Side-chain swaps in a minibinder against an Odoribacter periplasmic heavy metal sensor

The target, a periplasmic heavy metal sensor from Odoribacter, had this sequence: MKKILWTICLLWVAVAAGYAQPGKLSDEKRKEFDAQKVAFFTQELELSPEEAAVFWPLYNEMQKKVREREGAIKQEFHKIRDAEHPKNEDYVTSLNKILDAEQQKCDIKKEYYRKMLDQLPAAKIWKLGDAERKFHRELFDKLRRESMPRK

The starting design, a 65-residue minibinder with four helices, had this one: MTKKEKARKVLKKIIESELGPIDDLDEALENMSMDDLAILLRGFGGGDISDEALEEAYDILDEVD

Here is the predicted structure of the unmutated complex.
Amino acid sequence: MKKILWTICLLWVAVAAGYAQPGKLSDEKRKEFDAQKVAFFTQELELSPEEAAVFWPLYNEMQKKVREREGAIKQEFHKIRDAEHPKNEDYVTSLNKILDAEQQKCDIKKEYYRKMLDQLPAAKIWKLGDAERKFHRELFDKLRRESMPRK
Amino acid sequence: MTKKEKARKVLKKIIESELGPIDDLDEALENMSMDDLAILLRGFGGGDISDEALEEAYDILDEVD
Repeated sequence: MKKILWTICLLWVAVAAGYAQPGKLSDEKRKEFDAQKVAFFTQELELSPEEAAVFWPLYNEMQKKVREREGAIKQEFHKIRDAEHPKNEDYVTSLNKILDAEQQKCDIKKEYYRKMLDQLPAAKIWKLGDAERKFHRELFDKLRRESMPRK
Repeated sequence: MTKKEKARKVLKKIIESELGPIDDLDEALENMSMDDLAILLRGFGGGDISDEALEEAYDILDEVD
């Protein structure tokens, strides 16, 4: 259990840090995916065009700031991994920095939810977390159906 | 191991972590193209993943398992 939790944490950190580098998807595929995501969230949250114009810059900026903190967490894991013989104080320092970055992720989400709630109906923002989870499930289900033989 | 095989193993852990157990997950991932796997990584991972980042993620997973 402890190994699995640690592995999942490190896996997410590695994947998140990769976002800042060029991917292998063509520009056309990336634009198609981004359009699919925009369409899905806009429909799920029932955003008007005016509401979507406010929502997307805020949501995208929030996600960027969260990913930056995940990058900082990755750097602390790398520091310990690359150290020849880390001392107790090295672990304490890096653990504190990791926990500080986790706190900052929560603070960023709180700030941006407040900004969204200032300009958008709360009932629509309430759906955001579930919309994210639904999007991931629908994305997987779509690709599963498209890739599988009739069985 | 090929890049495609590494992507499948990384995605299996990510998808199980988020959506829970899925009976046909291995079969579904096996039948997907590399483009499909990259789309899933962008979706679940929050962005495009570089070859270097995918390799690092797989190495982390392999060391623990």

The site centered on a helical stretch of the target bearing His136, Leu139, Phe140, Leu143 and Arg144, with Phe33 nearby. The binder's first three helices covered this largely hydrophobic patch, while its fourth reached toward the target's Lys74, His78 and Arg81. All structures and binding outcomes here were computed, and none came from an assay. Each variant carried two swaps in the binder and was compared with the best design so far, so neither swap could be judged alone.

With Lys3Asp and Ile60Thr, predicted binding held about steady, and the starting design stayed. Position 3 had no stable contact in either form. Ile60 had rested against the target's Leu10, whereas threonine only grazed its Lys74 and His78, suggesting that the Leu10 contact mattered little.

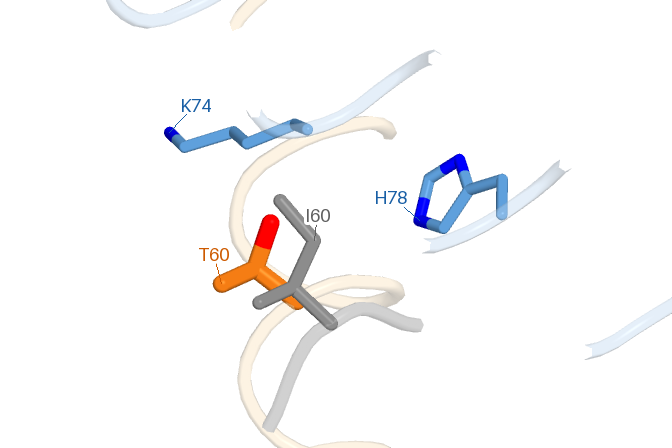
Ile60Thr near the target's Lys74 and His78, with the old side chain gray, the new one orange and target residues blue. Only one of the repeated predictions is pictured each time, with dashes for its possible hydrogen bonds; the text follows the consensus of the predictions, so the two can differ.

What Arg42Glu and Asp51Ser did to predicted binding was reduce it sharply. Arg42 had lain against the target's Arg30 and Phe33 and formed a salt bridge with its Asp34; glutamate kept none of this. Ser51 gave up a salt bridge to the target's Lys24, and the binder settled in a different pose.

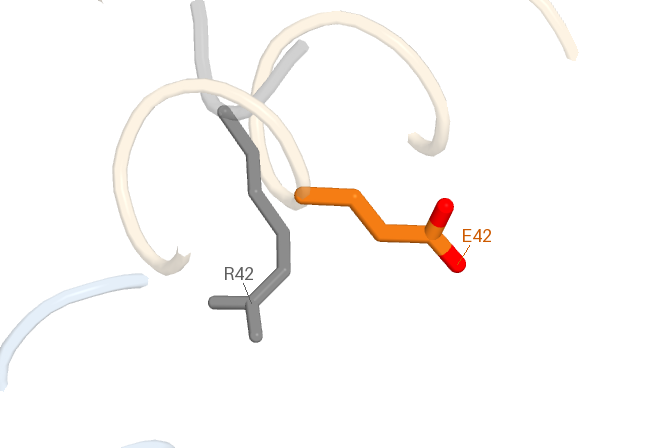
Arg42Glu, with no target residue close enough to be drawn.

The Glu55Ala and Tyr58Gln variant was predicted to bind more tightly, and it became the best design so far. Neither old residue had held a stable contact. Ala55 now nestled against the target's Lys74, and Gln58 brushed its Glu70, Gly71 and Lys74. The pose shifted, bringing the binder's Asp51 against the target's Ile73 and Phe77 and pairing the binder's Asp36 with the target's Lys29. Smaller side chains may have let the fourth helix sit closer.

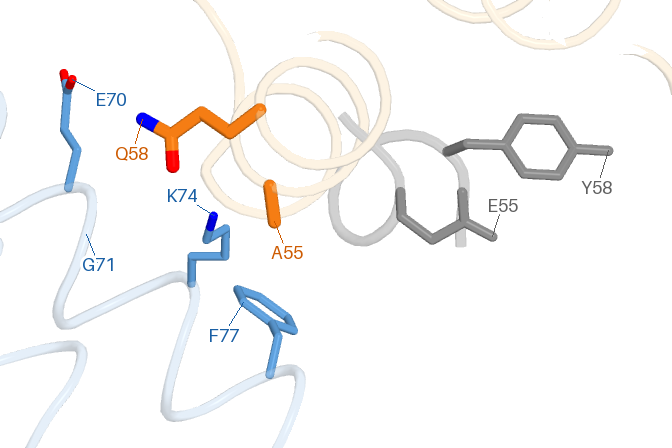
Glu55Ala and Tyr58Gln beside the target's Glu70, Gly71, Lys74 and Phe77.

With Asn31Tyr and Asp65Arg, predicted binding weakened greatly. Asn31 had touched the target's Ser147, and Asp65 had skimmed its Lys24 and Leu25. The variant could not be placed reliably, so no new contacts were available to explain the loss.

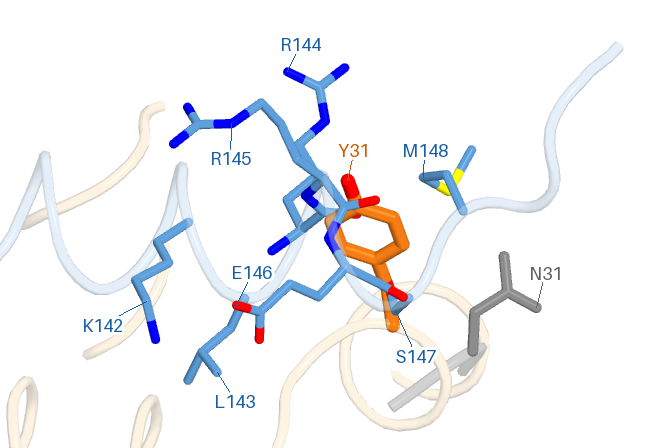
Asn31Tyr, laid onto the earlier pose, near the target's Leu143, Arg144 and Ser147.

The computed effect of Glu27Asp and Glu52Lys was to reduce binding. The shorter Asp27 no longer reached the target's Met148. Lys52 still leaned on the target's Phe77, but it brought positive charge toward a helix already bearing Lys74 and Arg81, which may have been unfavorable.

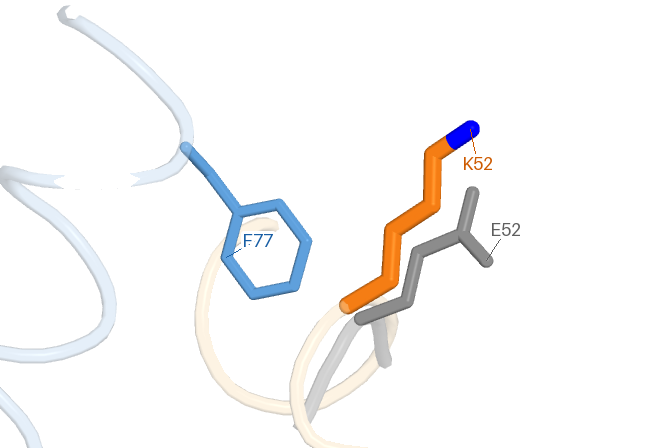
Glu52Lys beside the target's Phe77.

The complex with Arg42Asp and Phe44Tyr was modelled as less tight. Asp42 replaced a like-charge pairing with salt bridges to the target's Arg30 and Arg67, but lost touch with its Phe33. Tyr44 stayed against the target's His136 and left its Phe140, while the binder's Glu18 lost its hydrogen bond to that histidine. The new charge pairs apparently could not repay these losses.

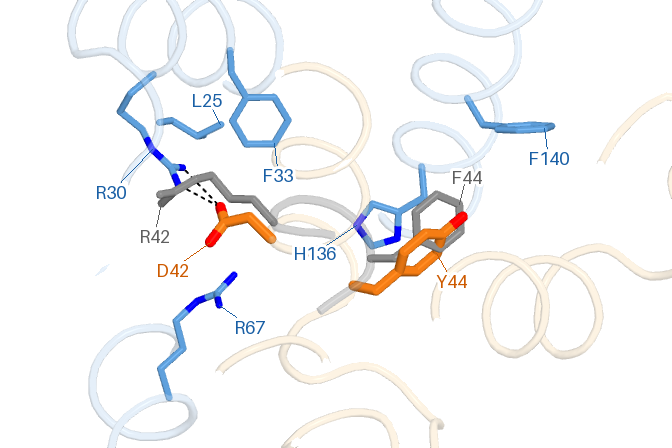
Arg42Asp and Phe44Tyr among the target's Arg30, Phe33, Arg67, His136 and Phe140.

With Leu54Ile and Asp59Phe, computed binding weakened. Isoleucine met the target's Glu70 much as leucine had. Phe59 lay against the target's His78 but could not reproduce aspartate's hydrogen bond to it or salt bridge to Arg81, a likely cost on this polar surface.

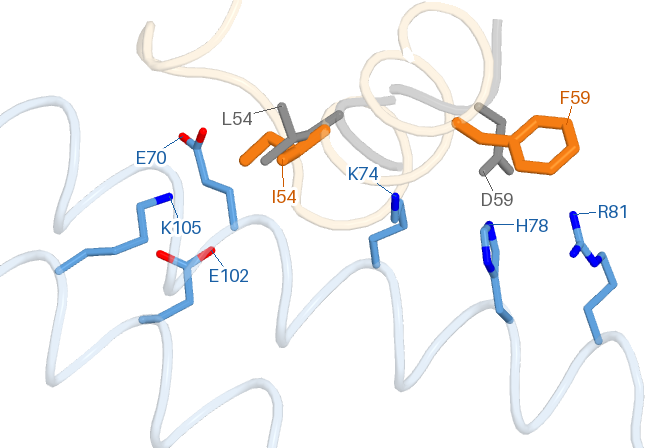
Leu54Ile and Asp59Phe near the target's Glu70, His78 and Arg81.

Asp24Gln and Ala55Trp cut predicted binding sharply. Neutral Gln24 lost the salt bridge to the target's Arg144. Trp55 spread across the target's Ile73, Lys74 and Phe77, but the binder's Asp51 and Glu52 lost their hold there, as though the large ring had crowded them out.

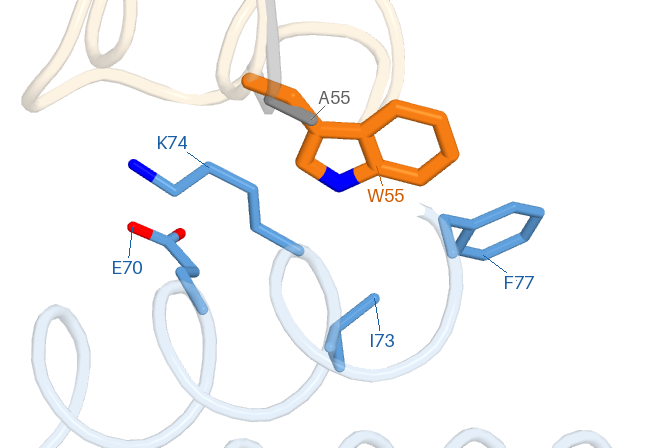
Ala55Trp against the target's Ile73, Lys74 and Phe77.

The Gly43Ile and Asp62Gln variant was expected to bind far less tightly, and it yielded no dependable pose. Gly43 had made a backbone hydrogen bond to the target's His136, an approach that a bulky, branched side chain might obstruct. Gln62 also removed the charge that had paired with the target's Lys74.

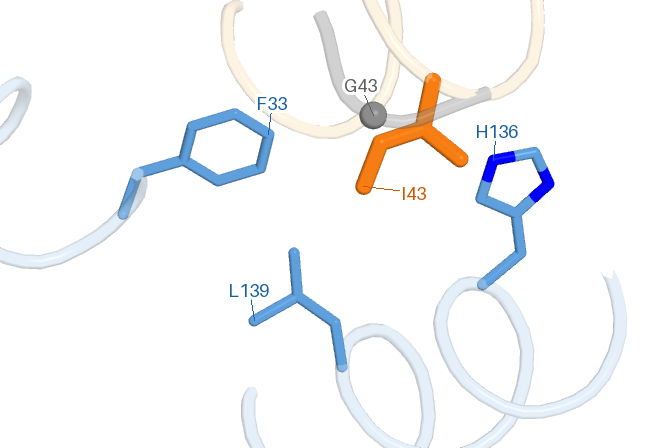
Gly43Ile near the target's Phe33, His136 and Leu139.

With Gly43Ala and Leu54Gln, predicted binding improved, and both swaps were carried forward in the new best design so far. Ala43 kept the backbone hydrogen bond to the target's His136 and added contact with its Phe33. A methyl group seemed to fit where isoleucine may have been too large, and alanine also favors helices more than glycine does. Gln54 remained against the target's Glu70, offering that charged neighbor a more polar partner.

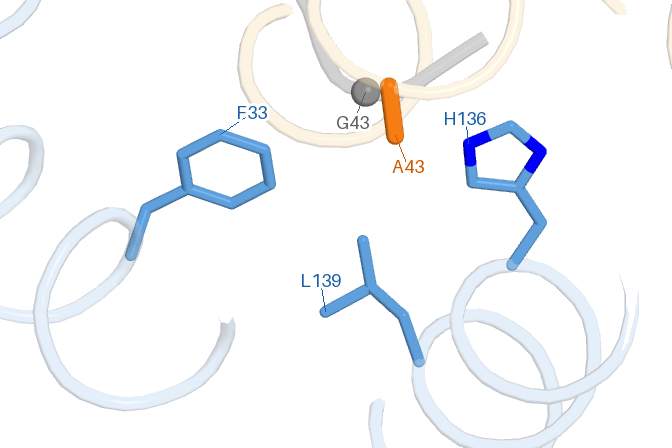
Gly43Ala beside the target's Phe33, His136 and Leu139.

What Glu18Asp and Asp51Ser did to modelled binding was reduce it. The shorter Asp18 scarcely reached the target's His136 and lost the hydrogen bond. Ser51 turned a like-charge approach to the target's Glu102 into a hydrogen bond, but surrendered contact with its Ile73.

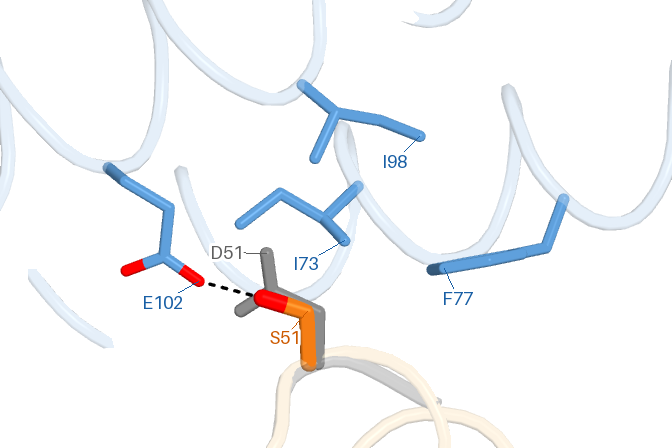
Asp51Ser near the target's Ile73, Phe77 and Glu102.

The complex with Glu18Tyr and Asp65Asn was predicted to be much weaker. Tyr18 only brushed the target's Arg133 and His136, without glutamate's hydrogen bond. Asn65 lost a backbone hydrogen bond to the target's Gly23, so the binder had apparently loosened at two separate places.

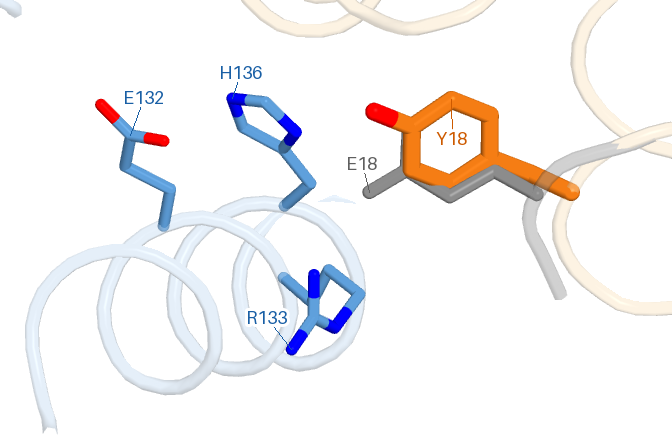
Glu18Tyr near the target's Glu132, Arg133 and His136.

With Gln54Lys and Asp65Asn, expected binding fell steeply, and no trustworthy placement emerged. Lysine might have paired with the target's Glu70, which Gln54 had touched, but nothing confirmed this. Every variant that replaced Asp65 had fared much worse, hinting at a role for its negative charge, though always alongside another swap.

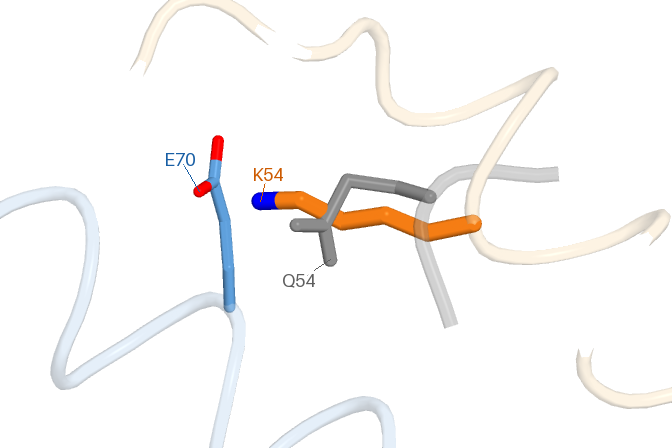
Gln54Lys, laid onto the earlier pose, beside the target's Glu70.

Met32Trp and Glu52Val greatly reduced computed binding. Trp32 kept methionine's contacts with the target's Phe140, Leu143 and Arg144 and added a hydrogen bond to the Leu143 backbone, while Val52 still met the target's Phe77. However, the binder's Glu18 came away from the target's His136, and its Ala28 from the target's Arg144. The rigid indole may have displaced its surroundings.

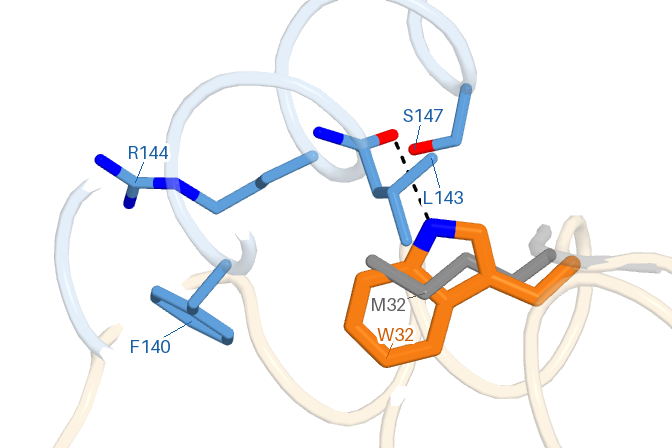
Met32Trp against the target's Phe140, Leu143 and Arg144.

The Asp51Lys and Gln58Tyr variant was predicted to bind less tightly. Lys51 gained a salt bridge to the target's Glu102 and reached its Ile98. Tyr58 left the target's Lys74 to hydrogen-bond with its Glu70. These attractive-looking contacts did not explain the decline.

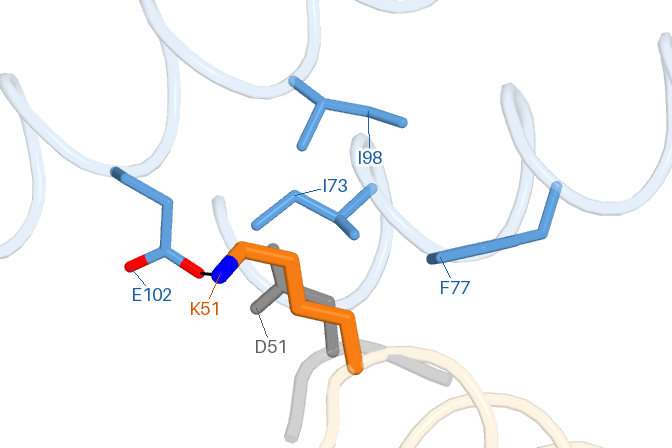
Asp51Lys among the target's Ile73, Phe77, Ile98 and Glu102.

With Glu18Asp and Glu52Arg, modelled binding weakened. Asp18 kept the hydrogen bond to the target's His136 this time, but not glutamate's broader contact with it. Arg52 still lay against the target's Phe77, although, like lysine earlier, it reversed the charge facing a basic surface.

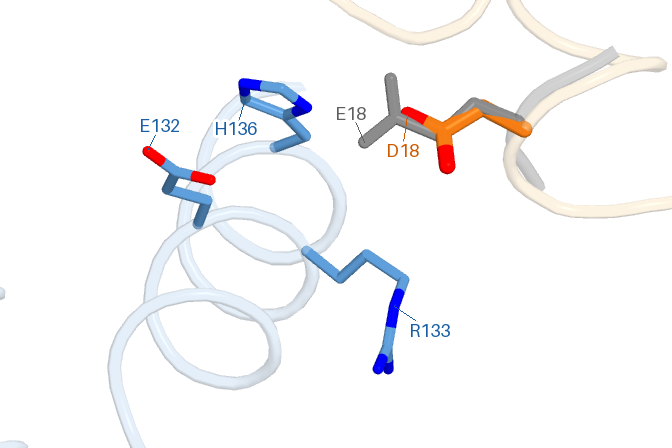
Glu18Asp near the target's Glu132, Arg133 and His136.

What Leu19Ile and Arg42Lys did to predicted binding was essentially nothing, and they were not kept. Ile19 held the target's Arg137 but not its Phe140, and Lys42 held the target's Phe33 but not its Arg30. Gains elsewhere, including a backbone hydrogen bond from the binder's Val64 to the target's Leu25, may have compensated.

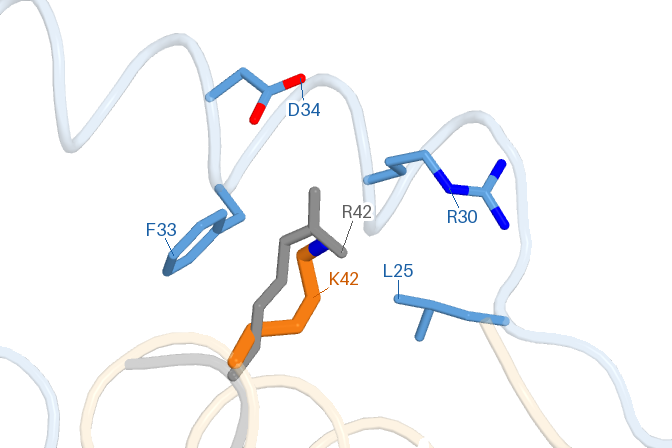
Arg42Lys near the target's Arg30, Phe33 and Asp34.

The complex with Asp24Glu and Ala28Thr was computed to be about as tight as the best design so far, which stayed. Glu24 lost the salt bridge to the target's Arg144, while Thr28 kept contact with that arginine and also reached Phe140. The bridge therefore appeared dispensable, at least with this added packing.

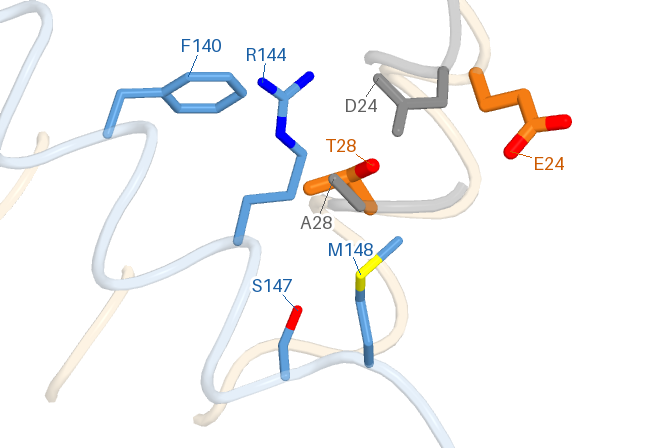
Asp24Glu and Ala28Thr near the target's Phe140 and Arg144.

With Asp36Tyr and Leu40Phe, predicted binding weakened greatly. Tyr36 traded a salt bridge to the target's Lys29 for a hydrogen bond to its Glu146. Phe40 touched the target's Leu139, Phe140 and Leu143, as leucine had, but the binder's Arg42 and Phe44 lost the target's Phe33 and Phe140, respectively. The extra bulk plausibly unseated the third helix.

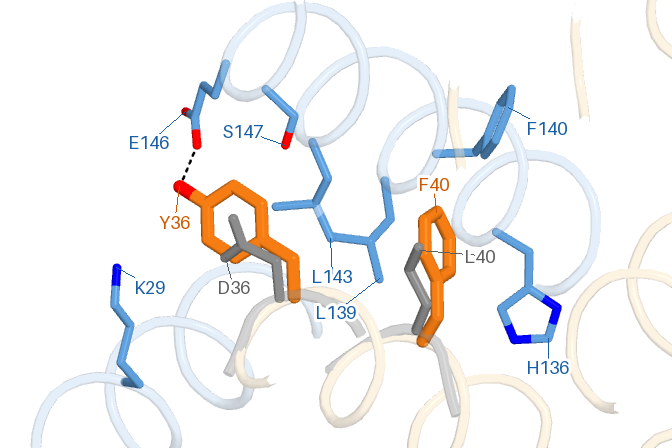
Asp36Tyr and Leu40Phe near the target's Lys29, Leu139, Phe140, Leu143 and Glu146.

The best design overall carried Gly43Ala, Leu54Gln, Glu55Ala and Tyr58Gln. It was predicted to bind far better than the start, with a confidently modelled interface, and its sequence was: MTKKEKARKVLKKIIESELGPIDDLDEALENMSMDDLAILLRAFGGGDISDEAQAEAQDILDEVD

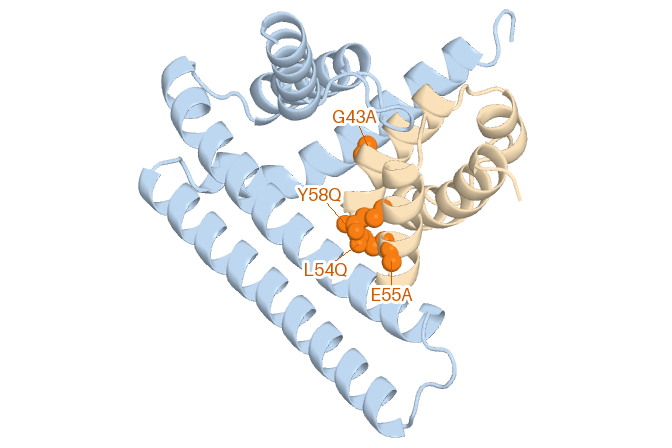
The final complex, with the target pale blue, the binder pale orange and the changed side chains as orange spheres.

For this target, the predictions favored a close-fitting hydrophobic center, with the binder's Met32, Ile39, Leu40 and Phe44 covering the target's Phe33, Leu139, Phe140 and Leu143. They favored small alanines at binder positions 43 and 55, glutamines at 54 and 58, and a long basic side chain at 42 against the target's Phe33. Around that center they favored acids: the binder's Glu18 reaching the target's His136, Asp36 paired with the target's Lys29, and Asp59 and Asp62 facing the target's Lys74, along with the binder's Asp51, Glu52 and Asp65.

Although no swap was tested alone, the predictions argued against bulk at binder positions 32, 40, 43 and 55, an acid at 42, positive charge at 51 or 52, and replacing Glu18 or Asp65. A new salt bridge or hydrogen bond was no guarantee of better predicted binding, especially when neighboring contacts were lost.